# Side-chain replacements in a nanobody against the chaperone NapD

The starting design was a 119-residue nanobody, modelled with all three CDR loops against the chaperone NapD from Burkholderiales.

Target sequence: MSSSGALLQCTQKTIESNALNISSAIVYAKSDREPDLREQLLQVQGVEVHASTEDGKIIVTIEAENDRDAIDTYEAIGRLDGVLNVAMIFQQTESHPDQELVKCK

Starting nanobody: EVQLVESGGGLVQPGRSLTLSCAASGFDFFLFAMGWYRQAPGKQRELVAAIRNRKPTYADSVKGRFTISRDNAKNSIYLQMNSLRPEDTALYYCARFIKKGRGYEVNVWGQGTQVTVSS

Predicted structure:
């Protein structure tokens, strides 16, 4: 029905990355802010949301190119309005990730 | 509301340099990857450079000549374009990426700034 998909090819291409650093964290959110924060976190570069609880715990993984970027992401999440604290649970580093530059088509 | 505003385009001679700027507003700037695209007349829009956190990546055609950078305090990205060639002539767009599944896609475009490389 919509042929505008071909005109939007340029907007569909993404940056694909293979992370060197994978860590897990609990984002402690104000309970009335949890639904909005969960949706915000789903769009953040390198962040996946795995679970959330009604009391405001959001379980995430942070994938980054190196330890410094992982820490910067972690700190930036902590500055979001409604976040009370971010606690790291686990961190794993890979030695040979693949990296790709993807083009807008 | 999310906005991206490019500036710094113009007419330059081959071999010269130009710096593009993109000021962002309406979102938590650091949490998103950003990039520069360009569209030459009669061509498809193509990725020029992207920056994820502080890690840059480049199209092969500009690697070594162009540098993307990010200033989180000013909510801005920049494209330093050195050794410009006539083939770099294009409308240059700032873009914000959002994560979508395992990849990223552009969900906000700027209006574009024209770069013309000609003697």
């Amino acid at each position: 029905m919509s042929s505008s998909g071909a005109l939007l090819q340029c907007t569909q291409k993404t940056i694909e990355s293979n992370a060197l650093n994978i860590s897990s964290a609990i984002v402690y959110a104000k309970s009335d802010r949890e639904p909005d924060l969960r949706e915000q976190l789903l769009q953040v570069q390198g962040v996946e949301v795995h679970a959330s609880t009604e009391d405001g715990k959001i379980i995430v993984t942070i994938e980054a190119e190196n330890d410094r970027d992982a820490i910067d992401t972690y700190e930036a999440i902590g500055r979001l309005d409604g976040v009370l604290n971010v606690a790291m649970i686990f961190q794993q580093t890979e030695s040979h990730p693949d990296q790709e530059l993807v083009k807008c088509k | 509301e999310v906005q991206l505003v490019e500036s710094g385009g113009g007419l330059v001679q081959p071999g010269r340099s130009l710096t593009l700027s993109c000021a962002a507003s309406g979102f938590d700037f650091f949490l998103f990857a950003m990039g520069w695209y360009r569209q030459a007349p009669g061509k498809q829009r193509e990725l020029v450079a992207a920056i994820r956190n502080r890690k840059p990546t480049y199209a092969d055609s500009v690697k070594g000549r162009f540098t993307i950078s990010r200033d989180n305090a000013k909510n801005s990205i920049y494209l330093q374009m050195n050794s410009l060639r006539p083939e770099d002539t294009a409308l240059y767009y700032c873009a914000r990426f959002i994560k979508k599944g395992r990849g990223y896609e552009v969900n906000v475009w700027g209006q574009g700034t024209q770069v013309t490389v000609s003697s």

Numbering is sequential along each chain and follows no antibody scheme. In CDR1, Leu31 lay against target Val44, Ala76 and Leu80 and made a backbone hydrogen bond with target Gln45. CDR2 faced an acidic patch, where Arg52 and Lys55 paired with target Glu65, and Arg54 with target Asp72. In CDR3, Lys99 ran alongside target Gln43 and Val44 to form a salt bridge with target Glu48.

All structures and effects here came from comparing computed models, and none was measured. Each variant was made from the baseline, meaning the best design up to that point, and compared with it.

## The base of CDR3 and the hydrophobic patch under CDR1

Phe97Thr was predicted to be deleterious. Phe97, at the base of CDR3, had no consistent contact with the target, and the variant could not be placed reliably, so the contacts offer no explanation. The ring may have supported the nanobody's own loops.

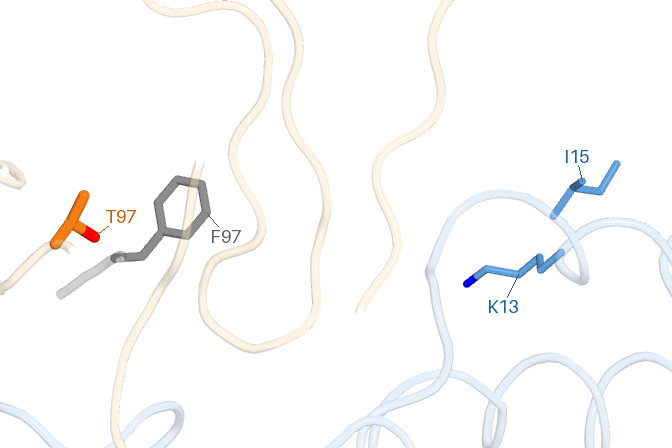
Phe97Thr, with the old side chain in gray, the new one in orange, and target Lys13 and Ile15 in blue. Each close-up shows one of several predicted models, with close polar atoms joined by dashes; a bond that most other predictions lack is treated as absent in the text.

Leu31Phe was predicted to be neutral. The ring kept leucine's contacts and also reached target Ile77, while binder Leu47 and Arg52 picked up target Lys13 and Ser17, respectively. The patch apparently had room for a larger hydrophobic group without rewarding it, and leucine stayed.

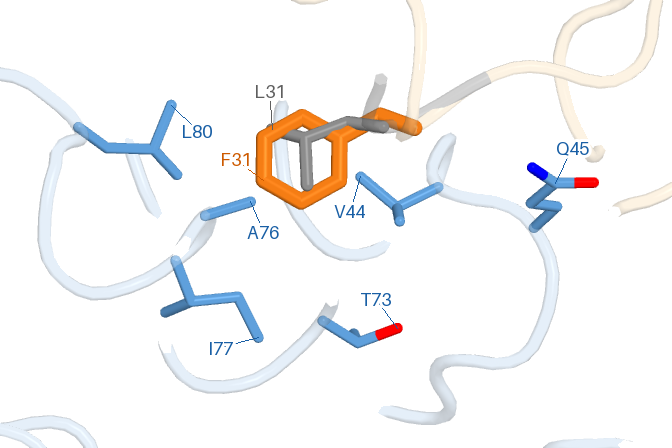
Leu31Phe with target Val44, Ala76, Ile77 and Leu80.

With Leu31Asp + Gly101Met, the modelled interaction got weaker. Gly101 in CDR3 had only grazed target Glu48, and the variant gave no dependable pose. Putting a carboxylate on leucine's hydrophobic patch is a plausible cost, although the methionine may also have contributed.

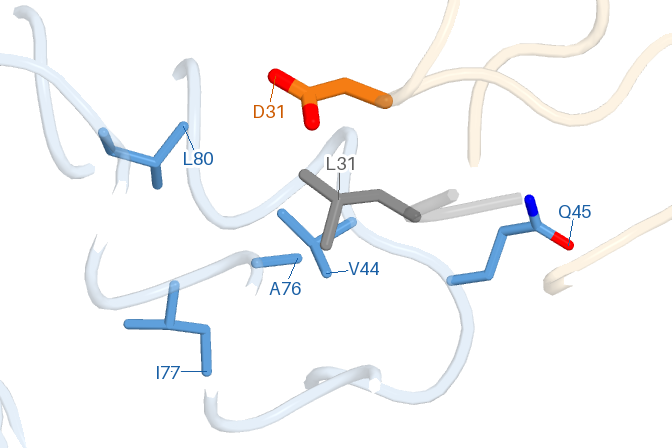
Leu31Asp with target Val44, Gln45, Ala76 and Leu80.

## CDR1 and CDR2 around target Gln45

Asn53Phe was predicted to stabilize the complex. In CDR2, Asn53 had hydrogen-bonded to target Gln45 and rested against target Asp69. Phenylalanine gave up the side-chain hydrogen bond, kept the backbone one, and spread across target Gln45, Gly46, Ala64 and Asp69. Broader packing probably outweighed the lost polar contact, since even a polar surface offers flat peptide groups and aliphatic carbons to a ring. The nanobody also shifted, bringing Asp28 into a salt bridge with target Arg79 and Phe30 against target Asp69. This variant became the baseline.

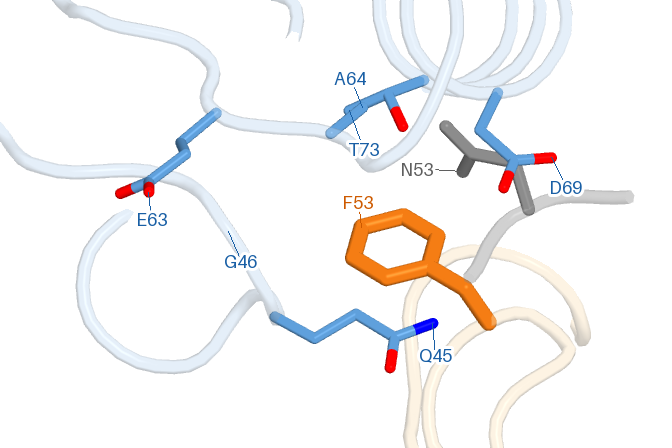
Asn53Phe with target Gln45, Gly46, Ala64 and Asp69.

Predicted binding was weaker for Leu31Val + Phe53Tyr. The shorter valine still touched target Val44 but no longer reached Ala76 or Leu80 on the target helix. Tyrosine added hydrogen bonds to target Thr73 and the Gln45 backbone while leaving Gly46. In the shifted pose, binder Lys99 also lost a hydrogen bond to the backbone of target Leu42. The new polar contacts seemingly did not repay these losses, though neither replacement can be blamed alone.

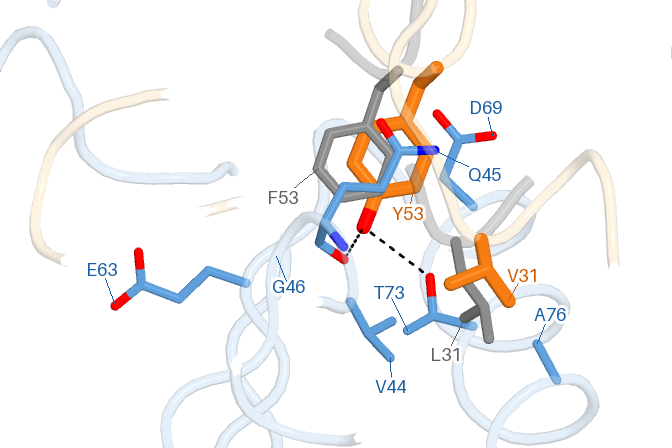
Leu31Val + Phe53Tyr with target Val44, Gln45, Thr73 and Ala76.

Leu31Phe + Ile98Val was predicted to destabilize the complex. Phe31 again reached target Ile77, and Val98 in CDR3 touched target Gln43 as isoleucine had. However, the pose moved, breaking the links from Asp28 to target Arg79 and from Lys99 to target Leu42. The earlier neutral result for Leu31Phe points toward the valine or the combination, but it came from a different baseline.

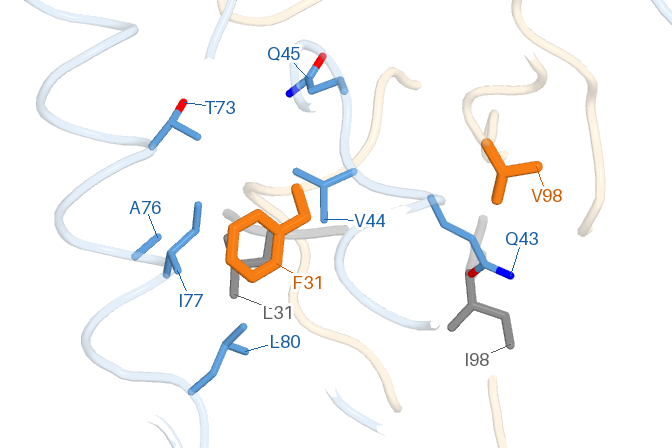
Leu31Phe + Ile98Val with target Gln43, Val44, Ile77 and Leu80.

Asp28Trp + Arg52Leu was predicted to be strongly deleterious. In the baseline, Asp28 paired with target Arg79, whereas Arg52 only brushed target Gln45. The variant's placement was too uncertain to read new contacts. Tryptophan cannot form the salt bridge, which may account for part of the loss.

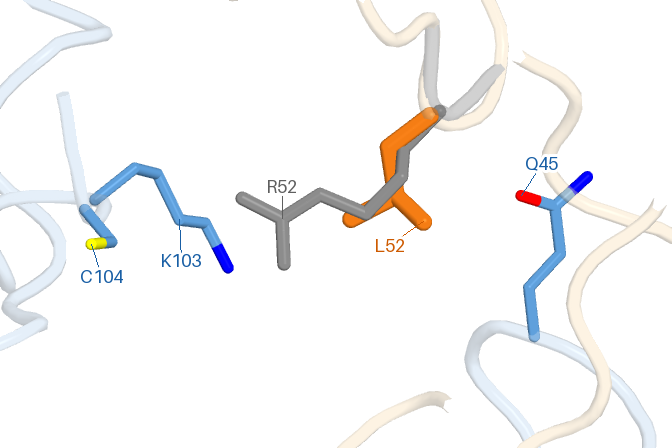
Arg52Leu, laid onto the earlier design's pose, with target Gln45, Lys103 and Cys104.

Leu31His + Phe53Leu made the modelled interaction much weaker. No reliable pose emerged. The pair put a more polar group at the position facing target Val44, Ala76 and Leu80 and removed the ring covering target Gly46 and Ala64, so both packing sites may have suffered together.

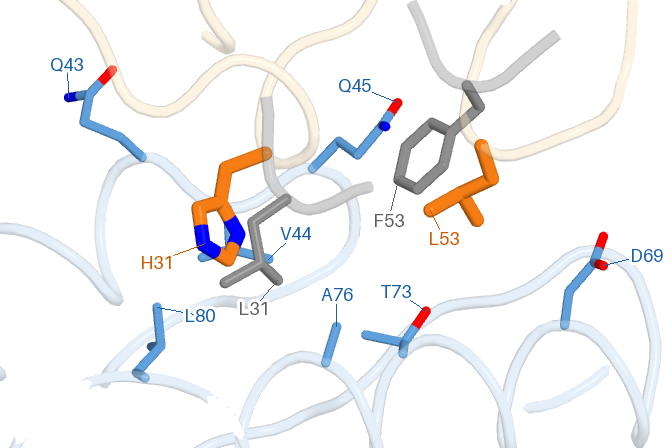
Leu31His + Phe53Leu with target Val44, Gln45, Asp69 and Leu80.

For Phe53Tyr + Lys55Tyr, predicted binding was weaker. Tyr53 gained hydrogen bonds to target Thr73 and the backbones of target Gln45 and Glu63, but again lost Gly46. Tyr55 kept lysine's packing against target Glu65 and hydrogen-bonded to target Asn66. Burying a hydroxyl costs its bonds to water, and a positive charge was removed beside an acidic patch. Either could explain why the added contacts did not help.

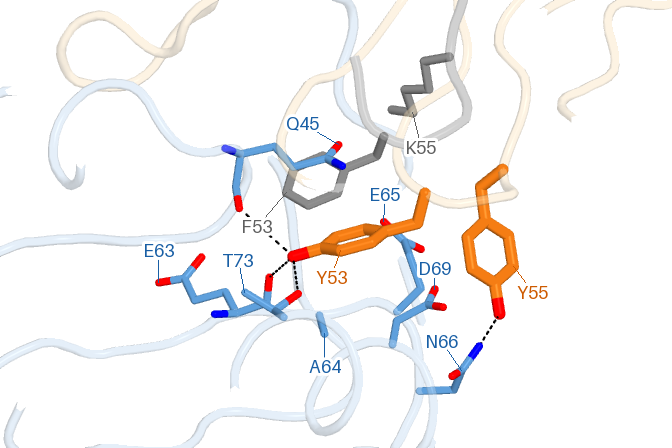
Phe53Tyr + Lys55Tyr with target Gln45, Glu63, Glu65, Asn66 and Thr73.

## The target helix and the neighbouring acidic patch

Phe30Val + Tyr58Gln was predicted to be strongly beneficial. Phe30 in CDR1 had lain across target Asp69, Asp72 and Thr73. Valine sat against target Asp72 and Ala76 and kept the backbone hydrogen bond to target Gln45, while a shift in pose brought Leu31 onto target Thr73. Position 58 in CDR2 made no persistent target contact before or after. A compact residue at position 30 may have let CDR1 settle better against the helix, but an indirect effect of Gln58 cannot be excluded. Both replacements were carried forward.

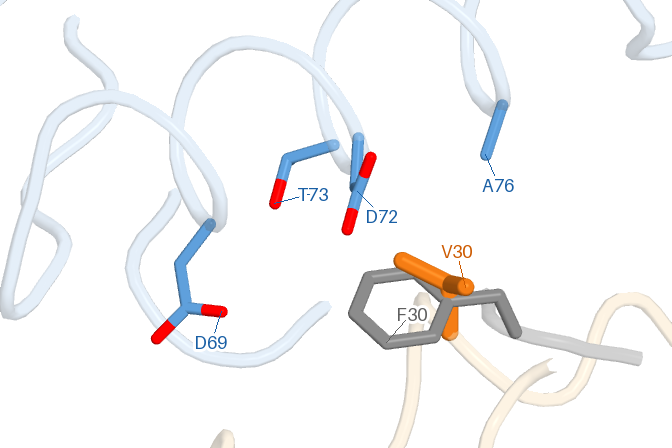
Phe30Val with target Asp69, Asp72, Thr73 and Ala76.

Phe53Thr was predicted to destabilize the complex greatly. Threonine hydrogen-bonded to target Glu65 and Asp69 but gave up the ring's packing on target Gln45, Gly46 and Ala64. CDR1 was affected too: Val30 left target Ala76, Leu31 left target Leu80, and Ala33 lost its backbone hydrogen bond to target Gln45. This suggests that the ring helped seat both loops.

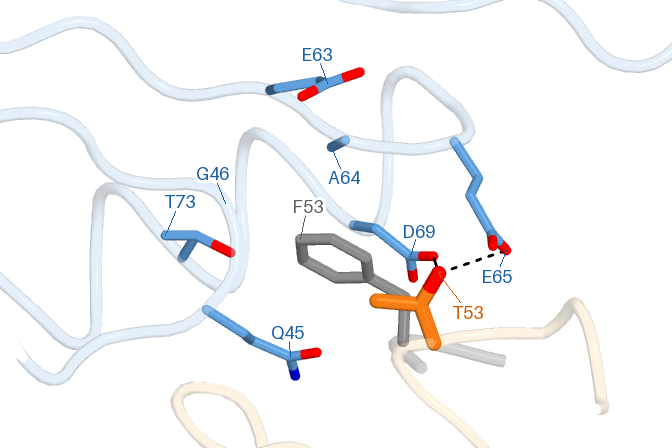
Phe53Thr with target Gln45, Gly46, Ala64, Glu65 and Asp69.

## CDR3 and the target residues beside it

Arg102Glu was predicted to be neutral and was not kept. Arg102 had no regular partner on the target, and glutamate only skimmed target Lys103. The pose adjusted, adding contacts from Arg52 to target Ile15 and from Phe53 to target Glu65. Tolerance of a charge reversal fits a position at the edge of the interface.

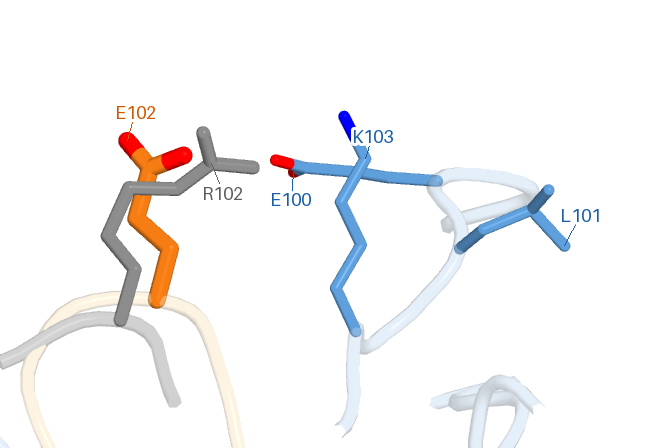
Arg102Glu with target Glu100, Leu101 and Lys103.

With Lys99Ile, predicted binding was much weaker. Lysine had formed a salt bridge with target Glu48 and hydrogen bonds to the backbones of target Leu42 and Val47. Isoleucine retained the main-chain bond to target Gln43 and packed against target Gln43 and Gln45, but lost those side-chain bonds. The site appears to suit a long side chain that delivers a positive charge among carbonyl and carboxylate oxygens.

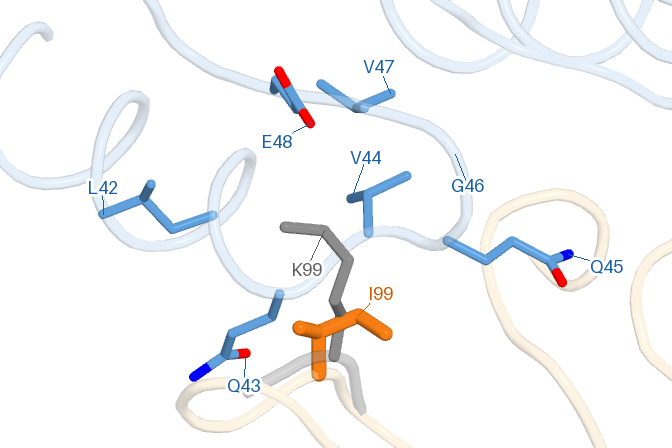
Lys99Ile with target Leu42, Gln43, Val47 and Glu48.

## The flanks of CDR2 and CDR1

Thr57Asp left the modelled interaction about the same, and threonine stayed. Neither residue at this CDR2 position engaged the target consistently. The pose shifted and Ala33 lost its hydrogen bond to target Gln45, which suggests that this bond alone was dispensable.

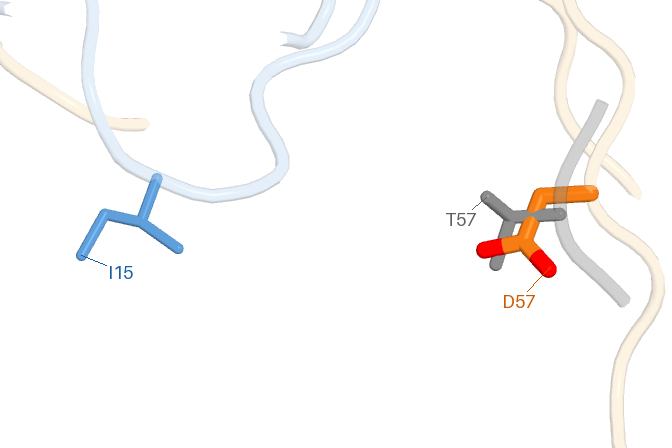
Thr57Asp with target Ile15.

Arg52Ser was predicted to be neutral. In this baseline, arginine made only glancing contact with target Gln45, Gly46, Glu63 and Glu65. Serine touched target Ile15 and hydrogen-bonded to target Gln45, apparently an even trade. Arginine was retained.

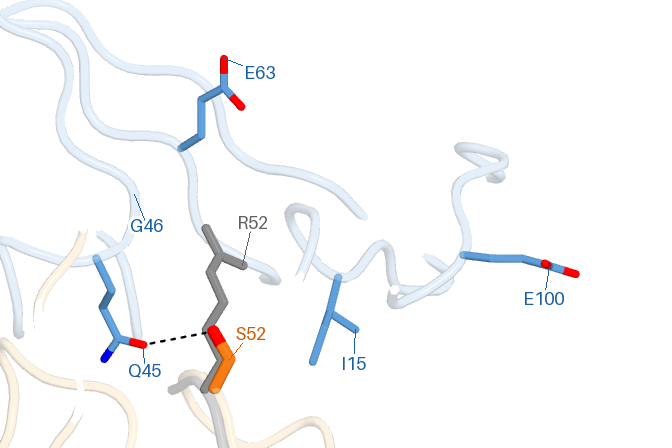
Arg52Ser with target Ile15, Gln45, Gly46 and Glu63.

With Asp28Glu, the modelled interaction got stronger. Aspartate had touched target Ala76 and formed a salt bridge with target Arg79. Glutamate kept the bridge and packed against target Arg79 and Leu80 instead. Its extra methylene probably let it lie along the end of the helix while preserving the charge pair. This variant became the baseline.

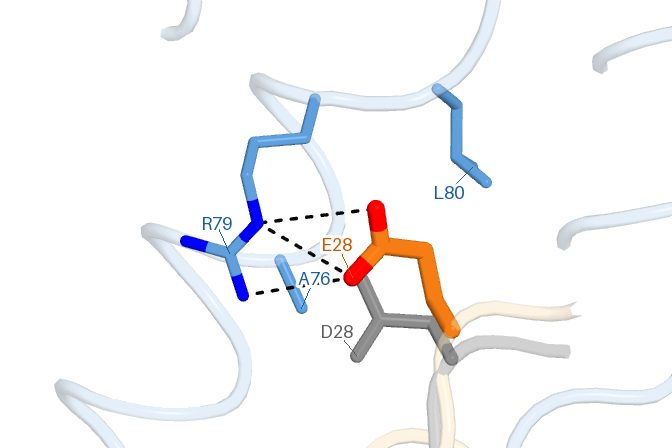
Asp28Glu with target Ala76, Arg79 and Leu80.

## The centre of the interface

Phe53Val was predicted to be deleterious. Phenylalanine had covered target Gln45, Gly46, Ala64, Glu65 and Asp69, of which valine reached only Asp69. The backbone hydrogen bond from position 53 to target Gln45 disappeared, and Phe32 replaced Ala33 as a backbone partner of that glutamine. Hydrophobic character without the ring's reach seems to have been insufficient.

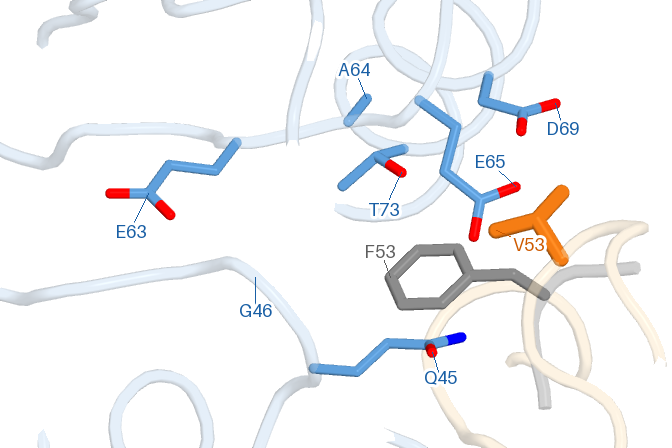
Phe53Val with target Gln45, Gly46, Ala64, Glu65 and Asp69.

Arg52Tyr + Phe53Ser was predicted to destabilize the complex severely. Arg52, which paired with target Glu65 in this baseline, became a tyrosine resting on target Gln45. Ser53 touched target Glu65 and hydrogen-bonded to target Asp69, but binder positions 30, 33 and 53 all lost their backbone bonds to target Gln45. The resemblance to Phe53Thr makes the missing ring a likely cause, with the lost salt bridge possibly adding to it.

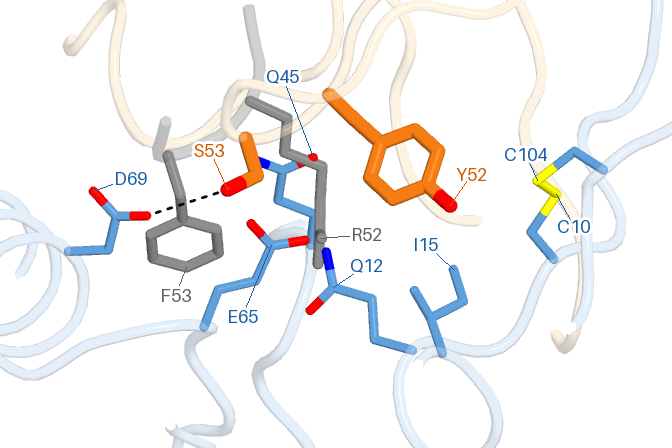
Arg52Tyr + Phe53Ser with target Gln45, Glu65 and Asp69.

Phe32Tyr left predicted binding essentially unchanged and was not adopted. This CDR1 ring made only light contact with target Gln43 and Gln45, and tyrosine added an equally faint one with target Gln40. The hydroxyl apparently found no useful partner.

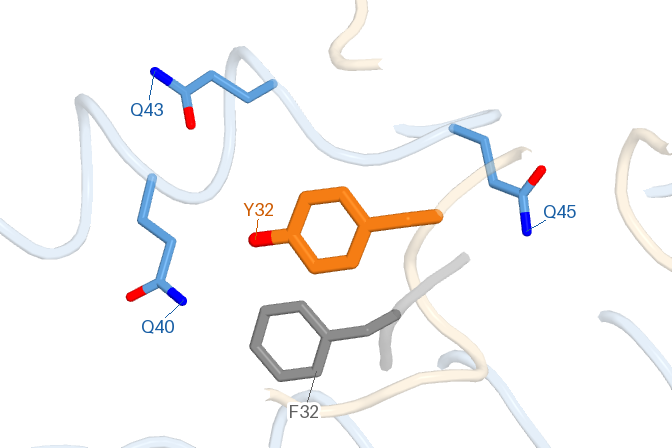
Phe32Tyr with target Gln40, Gln43 and Gln45.

## What this NapD surface wants from a binder

The best design overall carried Asp28Glu + Phe30Val + Asn53Phe + Tyr58Gln. Its predicted binding was much stronger than that of the starting design, and its interface was modelled with confidence.

Final nanobody: EVQLVESGGGLVQPGRSLTLSCAASGFEFVLFAMGWYRQAPGKQRELVAAIRFRKPTQADSVKGRFTISRDNAKNSIYLQMNSLRPEDTALYYCARFIKKGRGYEVNVWGQGTQVTVSS

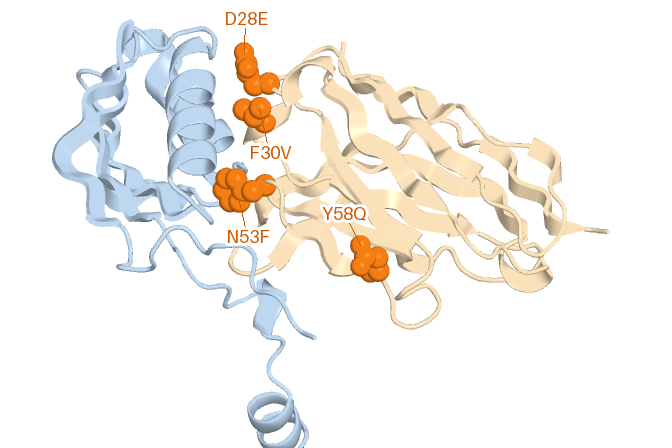
The whole final complex, with the target in pale blue, the binder in pale orange, and side chains that differ from the start as orange spheres.

The predictions favor a binder that surrounds target Gln45 with backbone hydrogen bonds, here from positions 30, 31, 33 and 53, and packs nonpolar side chains on either side. Phenylalanine was the preferred residue at position 53, spanning target Gly46, Ala64 and Asp69. Position 31 suited a hydrophobic residue long enough to bridge target Val44 and the helix, for which leucine sufficed. Valine at position 30 was favored in combination with Gln58.

Around that core, the models favor specific charge pairs: lysine at position 99 for target Glu48 and the nearby backbone, and glutamate over aspartate at position 28 for target Arg79. Binder positions 32, 52, 57 and 102 each tolerated the single replacement tried.

The predictions argue against small residues at position 53, loss of the Lys99 amine, and replacement of Phe97 by threonine, even though that ring made no lasting target contact. Short or polar residues at position 31 and tyrosine or leucine at position 53 also look unfavorable, although they appeared only in paired replacements. On this surface, variants that gained side-chain hydrogen bonds while giving up central packing were repeatedly predicted to bind more weakly.